# Reading a nanobody interface with a DUF2513 protein

The starting design is a 126-residue nanobody that sits across a helix and neighbouring strands of a DUF2513 domain-containing protein from Nitrospira. All structures and binding outcomes here are computed, not measured.

Target: MTMSIAIDRAHIQRVLTALRERGTRCPLESIEGLCSDLTTDQIFLAVDYLTRKGQVCLTLDTDRNYWVQA

Starting design: QVQLVESGGALVQPGGSLRLSCAASGFTSDNYIVRWYRQAPGKEREWVAAIWLVKSKTTYEDSVKGRFTISRDDARNTVYLQMNSLKPEDTAVYYCAAMYVRPFDEPPEGPQHDHWGQGTQVTVSS

Predicted structure:
């Protein structure tokens, strides 16, 4: 069974741009709709990268859902 | 106060396996992302793997994908890095780090900070 390829810089930039254009906190699950050609794994890799670099802020609500804001 | 202690580093031959442990104390919830990093002599520290504790979602750097597995023991607040098919290029000090994920009700005020362990040495050599 072949796993999806690792995230690349173009995918990271796509996610960052989408979050910046939104301008408000975005449920992590909603990024799939904003970047519909990216897999869930690719989105997680991009958000993890952006959080590590301080380019997005990640929060967690009481229902255990993640929210992201650029 | 969050504290992390890595263990399990050793000298192994190429092709060997090791399991690293990151014992965490001070976690009051699953509101953390735990990451493994490594730093080889003379090189920058590089990210290796992450686990998002709330969803148990894992991510990996390309050069370790398929060889390393990050996992969690919920009962003991321990995160593991299982390393298989070790290569000399994997020689490094391995660090775990935990980033607290703030509650939704707290607006972001700046860069999020990791809590770091002291590291454990992994040496892959004949």
């Amino acid at each position: 069974m072949t796993m999806s390829i690792a995230i690349d810089r173009a995918h990271i930039q796509r996610v960052l741009t989408a979050l910046r254009e939104r301008g408000t906190r975005c449920p992590l699950e909603s990024i799939e709709g904003l970047c519909s050609d990216l897999t869930t794994d690719q989105i997680f890799l991009a958000v993890d990268y952006l959080t590590r670099k301080g380019q997005v802020c990640l929060t967690l609500d009481t229902d255990r859902n993640y929210w992201v804001q650029a | 106060q969050v504290q992390l202690v890595e263990s399990g580093g050793a000298l192994v031959q190429p092709g060997g396996s090791l399991r690293l442990s990151c014992a965490a104390s001070g976690f009051t919830s699953d509101n953390y992302i735990v990451r493994w990093y490594r730093q080889a002599p003379g090189k920058e520290r590089e990210w290796v793997a992450a686990i998002w504790l709330v969803k148990s979602k894992t991510t990996y750097e390309d050069s370790v994908k398929g060889r390393f597995t990050i996992s969690r023991d919920d009962a003991r607040n321990t995160v593991y890095l299982q390393m298989n098919s070790l290569k000399p290029e994997d020689t490094a000090v391995y660090y775990c780090a935990a980033m607290y994920v703030r509650p939704f009700d707290e607006p972001p005020e700046g860069p999020q900070h990791d809590h770091w362990g002291q590291g454990t040495q992994v040496t892959v050599s004949s």

Numbering runs sequentially along each chain, without an antibody scheme, and residues belong to the binder unless marked as the target's.

Trp52 in CDR2 lies against target Leu28, Phe44, Val47, Leu58 and Tyr66. In CDR1, Asp30 and Arg35 form salt bridges with target Arg64 and Asp48, respectively. CDR3 follows a strand, where Arg102 and Phe104 pair their backbones with that of target Leu60.

Each candidate is built on the current lead, initially the starting design, and compared with it. Replacements carry forward only when a candidate takes the lead.

## The strand edge and the neighbouring helix

Problem: Phe104 rests against target Arg25, Asp61 and Trp67. Would F104K be considered an affinity-maturing change?

Solution: No, predicted affinity stays flat. Lys104 keeps that packing and the backbone pairing, which may offset having a positive charge near target Arg25.

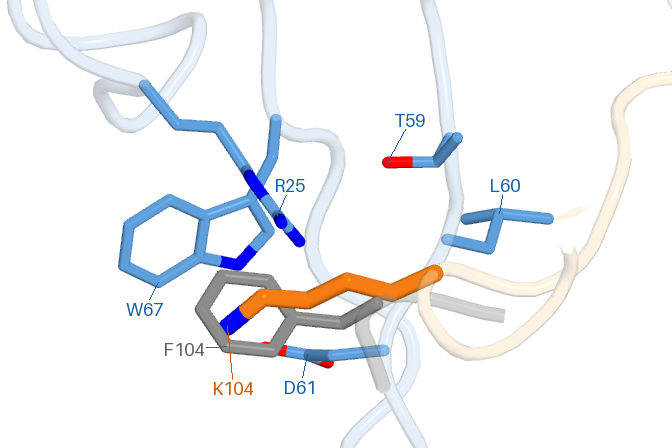
F104K beside target Arg25, Asp61 and Trp67, with the old side chain gray, the new one orange and target residues blue. Throughout, dashed lines are the polar contacts of just the one model drawn; the text follows the consensus of the predictions, so the two can differ.

Problem: Thr59 touches target Phe44, Phe104 lies on target Arg25 and Trp67, and Gln112 hydrogen-bonds to the backbone of target Leu58. Is the effect of T59V/F104Y/Q112L on affinity positive, negative, or null?

Solution: Positive, as predicted by the model, and this becomes the current lead. Val59 reaches target Phe44 and Leu45, Tyr104 preserves the old contacts, and Leu112 grazes target Gly54. Trp52 gains a hydrogen bond to target Asp48. Valine plausibly suits the hydrophobic helix face, but no single replacement can be credited.

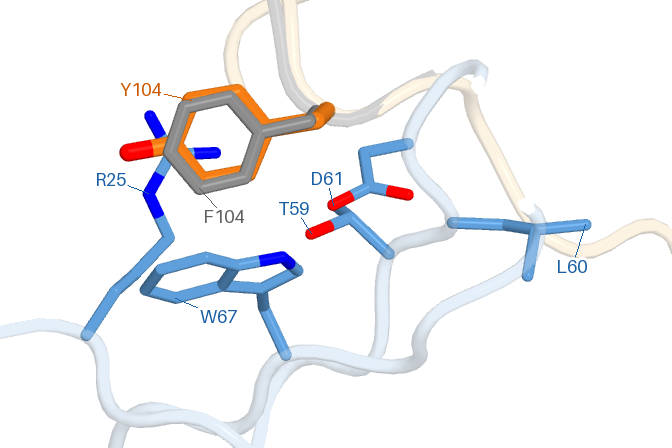
F104Y beside target Arg25, Asp61 and Trp67.

Problem: Asn31 touches target Leu60, Arg102 pairs with its backbone, and Ile33 skims target Asp48 and Leu58. In terms of binding, is N31D/I33Y/R102H an improvement or a regression?

Solution: A large predicted regression. Asp31 and His102 retain their predecessors' contacts, while Tyr33 hydrogen-bonds to target Asp48. The binder shifts and Trp52 leaves target Val47, perhaps because tyrosine needs more room.

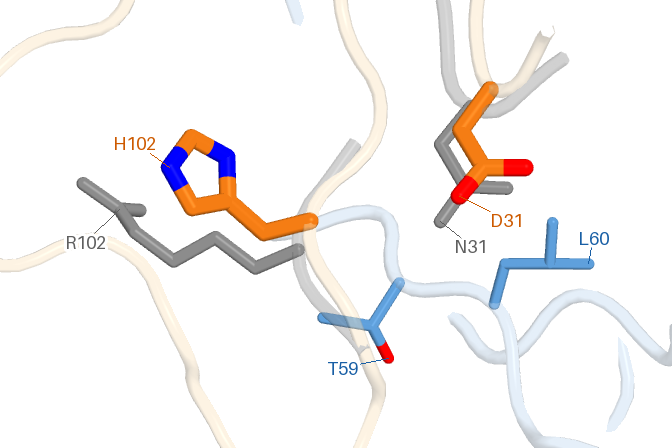
R102H and N31D near target Thr59 and Leu60.

Problem: Arg35 pairs with target Asp48 beside target Arg52, Tyr104 meets target Arg25, Asp61 and Trp67, and Pro108 touches target Cys57. Could R35N/Y104W/P108F weaken the interaction?

Solution: Unlikely; it is expected to stay similar. Asn35 hydrogen-bonds to target Asp48, Trp104 adds packing against target Thr59 and Leu60, and Phe108 finds no lasting partner. Broader packing and less repulsion may balance the lost contacts.

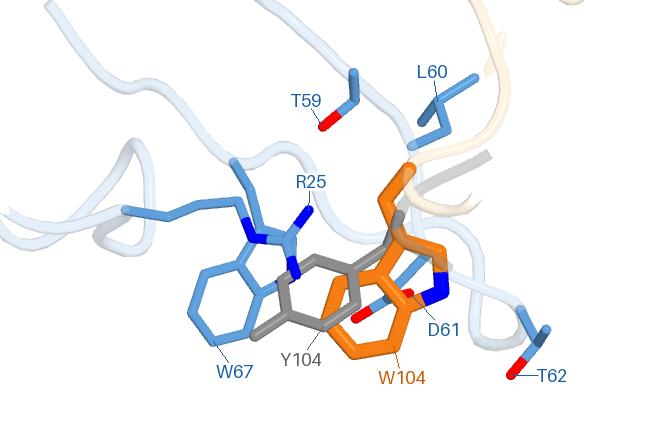
Y104W among target Arg25, Thr59, Leu60 and Trp67.

Problem: Besides packing, Tyr104 has a backbone hydrogen bond to target Arg25. Is binding enhanced by Y104M?

Solution: No, predicted binding is diminished. Met104 keeps the packing partners but loses that bond, and Trp52 loses its bond to target Asp48. A new salt bridge from Asp114 to target Arg52 apparently does not compensate.

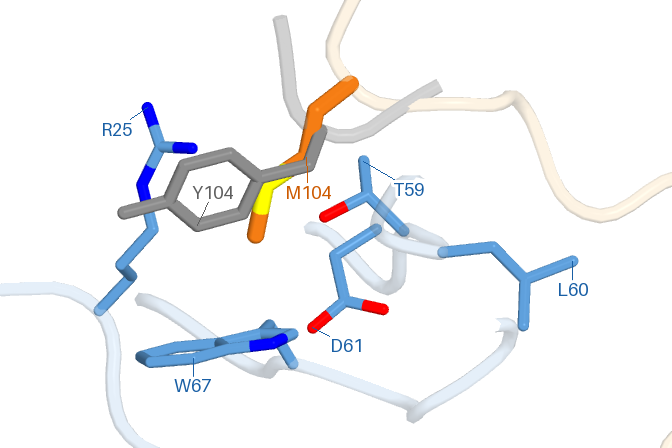
Y104M beside target Arg25, Asp61 and Trp67.

Problem: Val54 nestles among target Leu60, Arg64 and Tyr66, Tyr100 has no consistent contact, and Tyr104 spans target Arg25, Asp61 and Trp67. Is the interaction likely to be reinforced by V54K/Y100R/Y104D?

Solution: No, it is predicted to be severely undermined, and the binder moves. Asp104 forms a salt bridge with target Arg25 but sits near negative target Asp61. Lys54 approaches positive target Arg64, and Arg100 stays unengaged. Repulsion at either site could contribute.

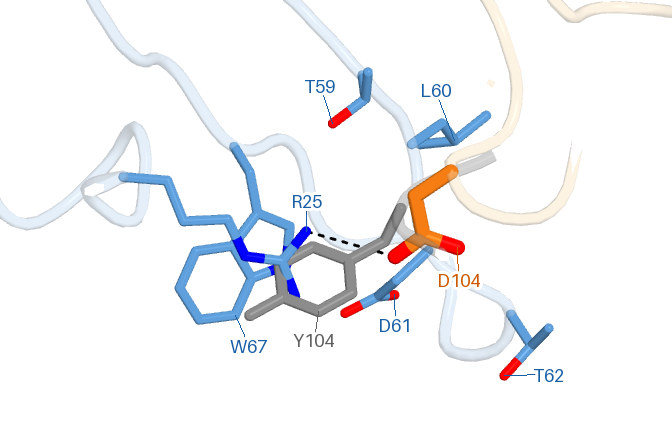
Y104D near target Arg25, Leu60 and Asp61.

## Around target Leu60 and Tyr66

Problem: Arg35 pairs with target Asp48, Val54 contacts target Leu60, Arg64 and Tyr66, and Lys55 brushes target Arg64 and Asn65. Would R35N/V54S/K55A mature affinity?

Solution: No, computed affinity stays level despite a shifted pose. Asn35 hydrogen-bonds to target Asp48, and Ala55 grazes target Tyr66. Ser54 keeps target Leu60 and adds a backbone hydrogen bond to target Arg64. New polar contacts may make up for reduced packing.

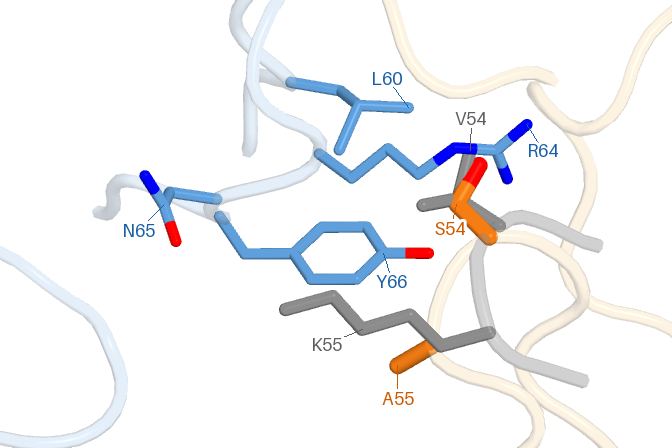
V54S and K55A near target Leu60, Arg64, Asn65 and Tyr66.

Problem: Val101 sits against target Leu58, Thr59 and Tyr66. Is the effect of V101Y on affinity positive, negative, or null?

Solution: Strongly negative in the prediction. The binder cannot be placed reliably, so its new contacts are unknown. A site that fits compact valine probably lacks room for an aromatic ring.

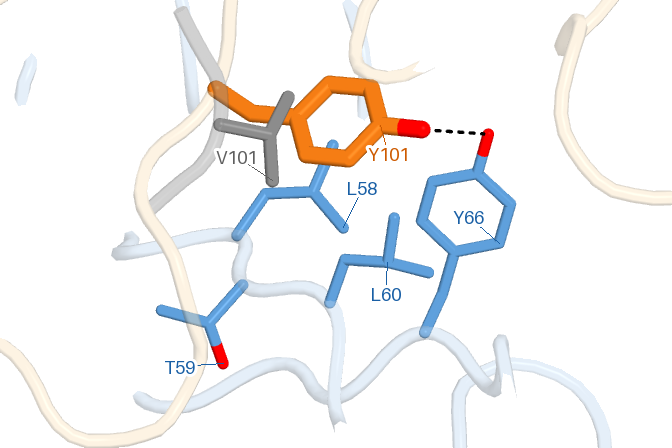
V101Y with target Leu58, Thr59, Leu60 and Tyr66.

Problem: In the current lead, Asp30 only brushes target Arg64, Arg35 pairs with target Asp48, and Pro108 meets target Cys57. Is D30K/R35Y/P108L an improvement or a regression?

Solution: A regression in modelled binding. Lys30 has no stable partner, Leu108 retains target Cys57, and Tyr35 lies against target Asp48 and Arg52, hydrogen-bonding to the former. The binder moves and Trp52 loses its hydrogen bond, so the cost may lie in poorer seating on the helix.

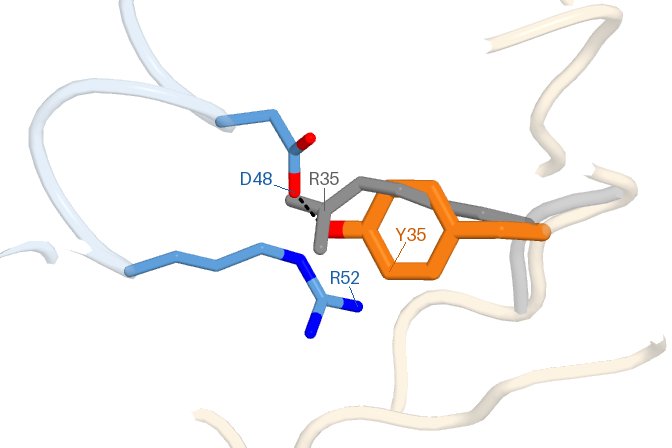
R35Y near target Asp48 and Arg52, with the old binder overlaid on the new pose.

Problem: Tyr104 pairs its backbone with target Leu60 and rests against target Arg25, Asp61 and Trp67. Could Y104P weaken the interaction?

Solution: Unlikely; it is predicted to strengthen it, and this candidate becomes the current lead. Proline has no backbone NH to donate, and the position's hydrogen bonds disappear. Yet Pro104 fits against target Arg25, Thr59, Leu60 and Asp61, Val101 regains target Leu60, and Val54 gains a backbone hydrogen bond to target Arg64. The ring may hold CDR3 in a suitable shape.

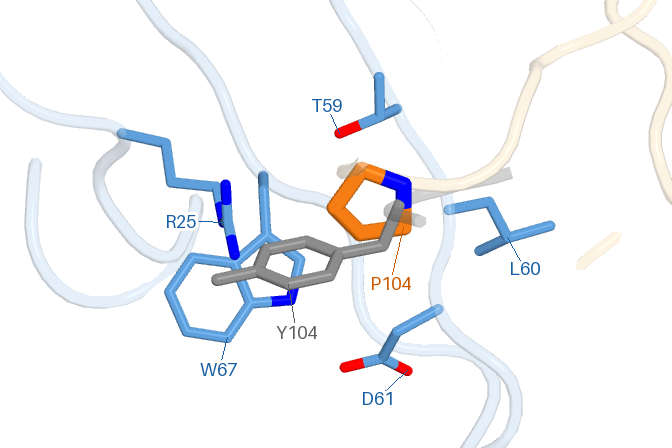
Y104P among target Arg25, Thr59, Leu60 and Asp61.

Problem: Met99 touches target Thr51, Pro103 skims target Thr59 and Leu60, and Asp105 has no regular partner. Is binding enhanced by M99F/P103Y/D105Q?

Solution: No, computed binding is greatly diminished. Tyr103 reaches target Leu60 and Asp61, but neither Phe99 nor Gln105 holds a contact. Pro104 loses target Arg25 and Asp61, and Leu112 loses target Thr51, suggesting a poorer fit along CDR3.

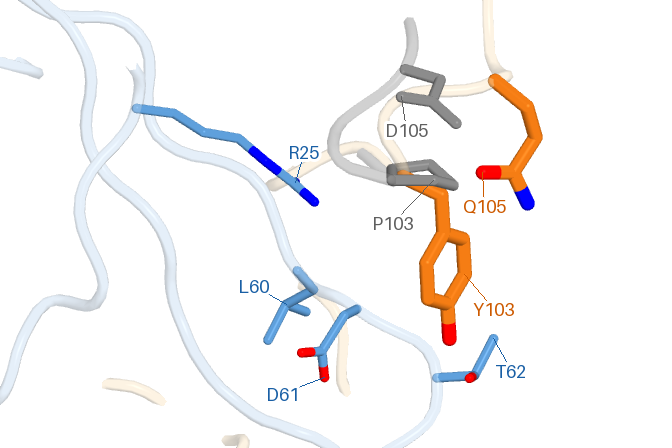
P103Y and D105Q near target Arg25, Leu60, Asp61 and Thr62.

## The helix face at target Phe44

Problem: Trp52 contacts target Phe44, Val47, Asp48, Leu58 and Tyr66. Val59 meets target Phe44, Leu45 and Asp48, while Pro103 grazes the strand. Is the interaction likely to be reinforced by W52Y/V59H/P103N?

Solution: No, the model has it undermined. In a shifted pose, Tyr52 touches target Leu28, Phe44 and Tyr66, His59 hydrogen-bonds to target Asp41, and Asn103 meets target Leu60 and Asp61. Losing tryptophan's broad ring and its hydrogen bond is one plausible cause.

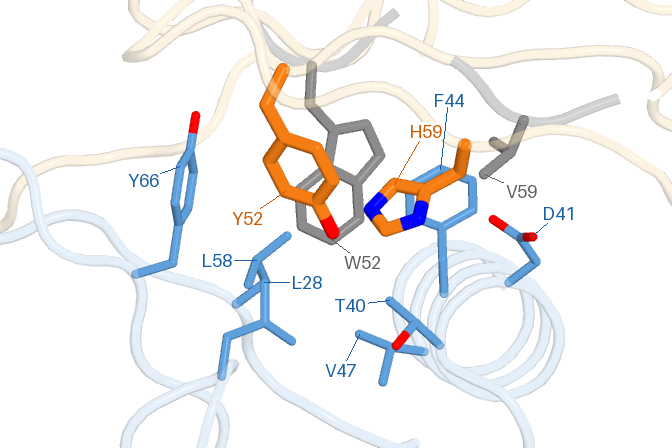
W52Y and V59H near target Leu28, Asp41, Phe44 and Tyr66.

Problem: Lys55 lightly touches target Arg64, Asn65 and Tyr66, Val59 lies on the helix around target Phe44, and Leu112 now contacts target Thr51 and Arg52. Would K55S/V59R/L112E count as affinity maturation?

Solution: No, it sharply erodes predicted affinity. Arg59 forms a salt bridge with target Asp41, but Ser55 and Glu112 lack steady partners and the binder shifts. The new charge pair seems a poor substitute for nonpolar packing.

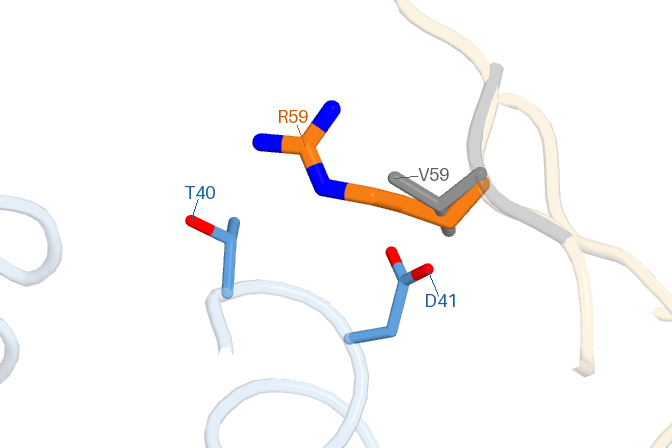
V59R near target Thr40 and Asp41, with the old binder overlaid on the new pose.

Problem: Lys57 has a salt bridge with target Asp41, Val59 covers target Phe44, Leu45 and Asp48, and Pro104 rests against target Arg25 and the strand. Is the effect of K57R/V59T/P104F positive, negative, or null?

Solution: Strongly negative for predicted affinity. The pose changes, with Arg57 switching to target Glu29 and Thr59 touching target Asp41 and Phe44. Phe104 restores backbone pairing with target Leu60, which may not repay the loss of loop rigidity and helix packing.

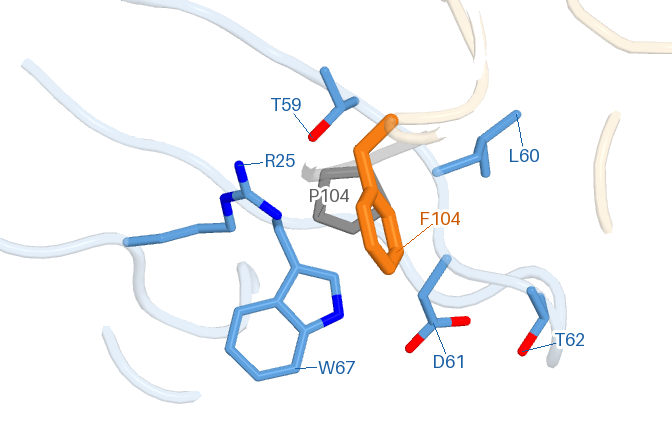
P104F among target Arg25, Thr59, Leu60 and Asp61.

## Near target Asp48 and Asp61

Problem: Arg35 forms a salt bridge with target Asp48 and lies against target Arg52. Is R35K an improvement or a regression over the current lead?

Solution: A large regression in expected binding. Lys35 keeps the salt bridge but loses the packing against target Arg52 while remaining near its charge. The binder shifts and Trp52 loses its hydrogen bond. Arginine's flat end group may make that proximity tolerable, whereas the neutral asparagine of earlier candidates avoids the repulsion.

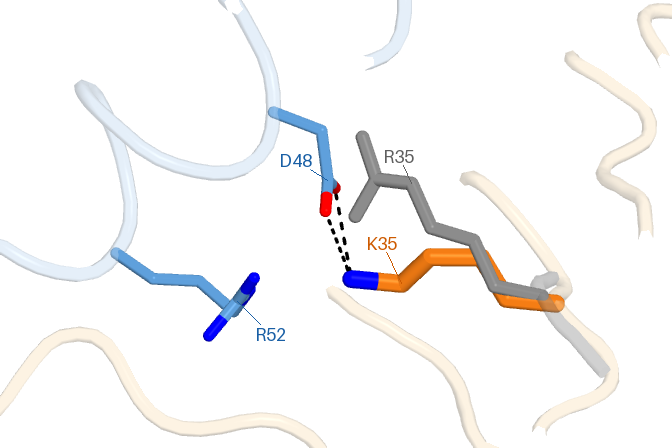
R35K near target Asp48 and Arg52, with the old binder overlaid on the new pose.

Problem: Pro104 contacts target Arg25, Thr59, Leu60 and Asp61. Could P104A weaken the interaction?

Solution: Yes, it is predicted to weaken it greatly. Ala104 recovers backbone pairing with target Leu60 but packs only against target Asp61. This suggests that proline's surface and rigidity outweigh that hydrogen bond.

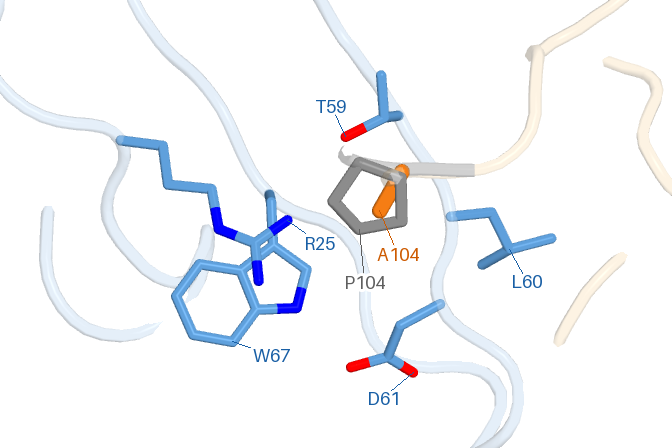
P104A among target Arg25, Thr59, Leu60 and Asp61.

Problem: Ile33 makes only glancing contact with target Asp48 and Leu58. Is binding enhanced by I33T?

Solution: No, modelled binding falls steeply. Thr33 still grazes target Asp48, but the binder moves and Trp52 loses target Val47 and its hydrogen bond. The direct contacts of position 33 do not explain so large a loss; isoleucine may support neighbouring binder side chains.

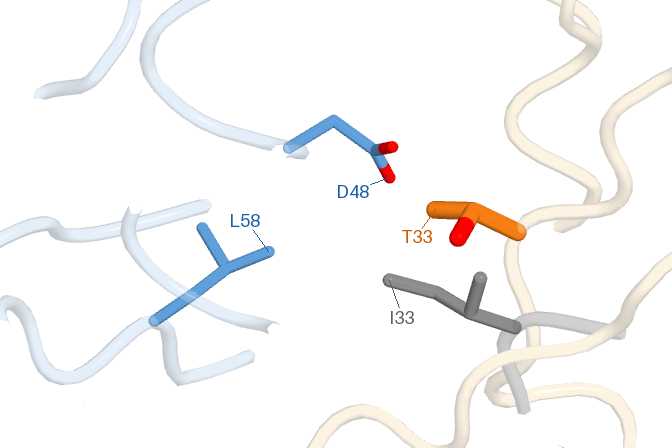
I33T near target Asp48 and Leu58.

## The whole interface

The best design is the Y104P candidate, which carries T59V/F104P/Q112L relative to the start. It is predicted to bind far better than the starting design, with a confidently modelled interface.

Final design: QVQLVESGGALVQPGGSLRLSCAASGFTSDNYIVRWYRQAPGKEREWVAAIWLVKSKTVYEDSVKGRFTISRDDARNTVYLQMNSLKPEDTAVYYCAAMYVRPPDEPPEGPLHDHWGQGTQVTVSS

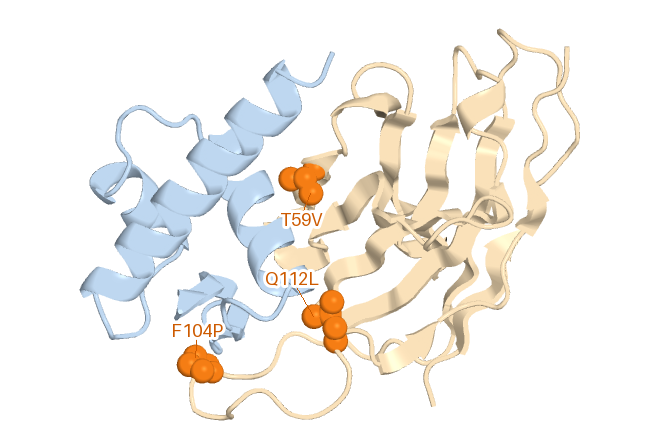
The final complex, with the target pale blue, the binder pale orange and side chains that differ from the start as orange spheres.

On the helix, the predictions favor broad, aromatic Trp52 with nonpolar Val59, Met99 and Leu112, although evidence for each comes from combined replacements. Single replacements support Ile33 over threonine and Arg35 over lysine, while Asn35 is tolerated in combinations.

Along the strands, they favor compact Val101, backbone pairing from position 102 to target Leu60, and rigid Pro104 against target Arg25 and the strand edge.

They argue against a bulky ring at 101, alanine or methionine at 104, and combinations that make several packing positions charged. An added hydrogen bond or salt bridge is no assurance of better predicted binding, especially when Trp52 loses contact with target Val47 and Asp48.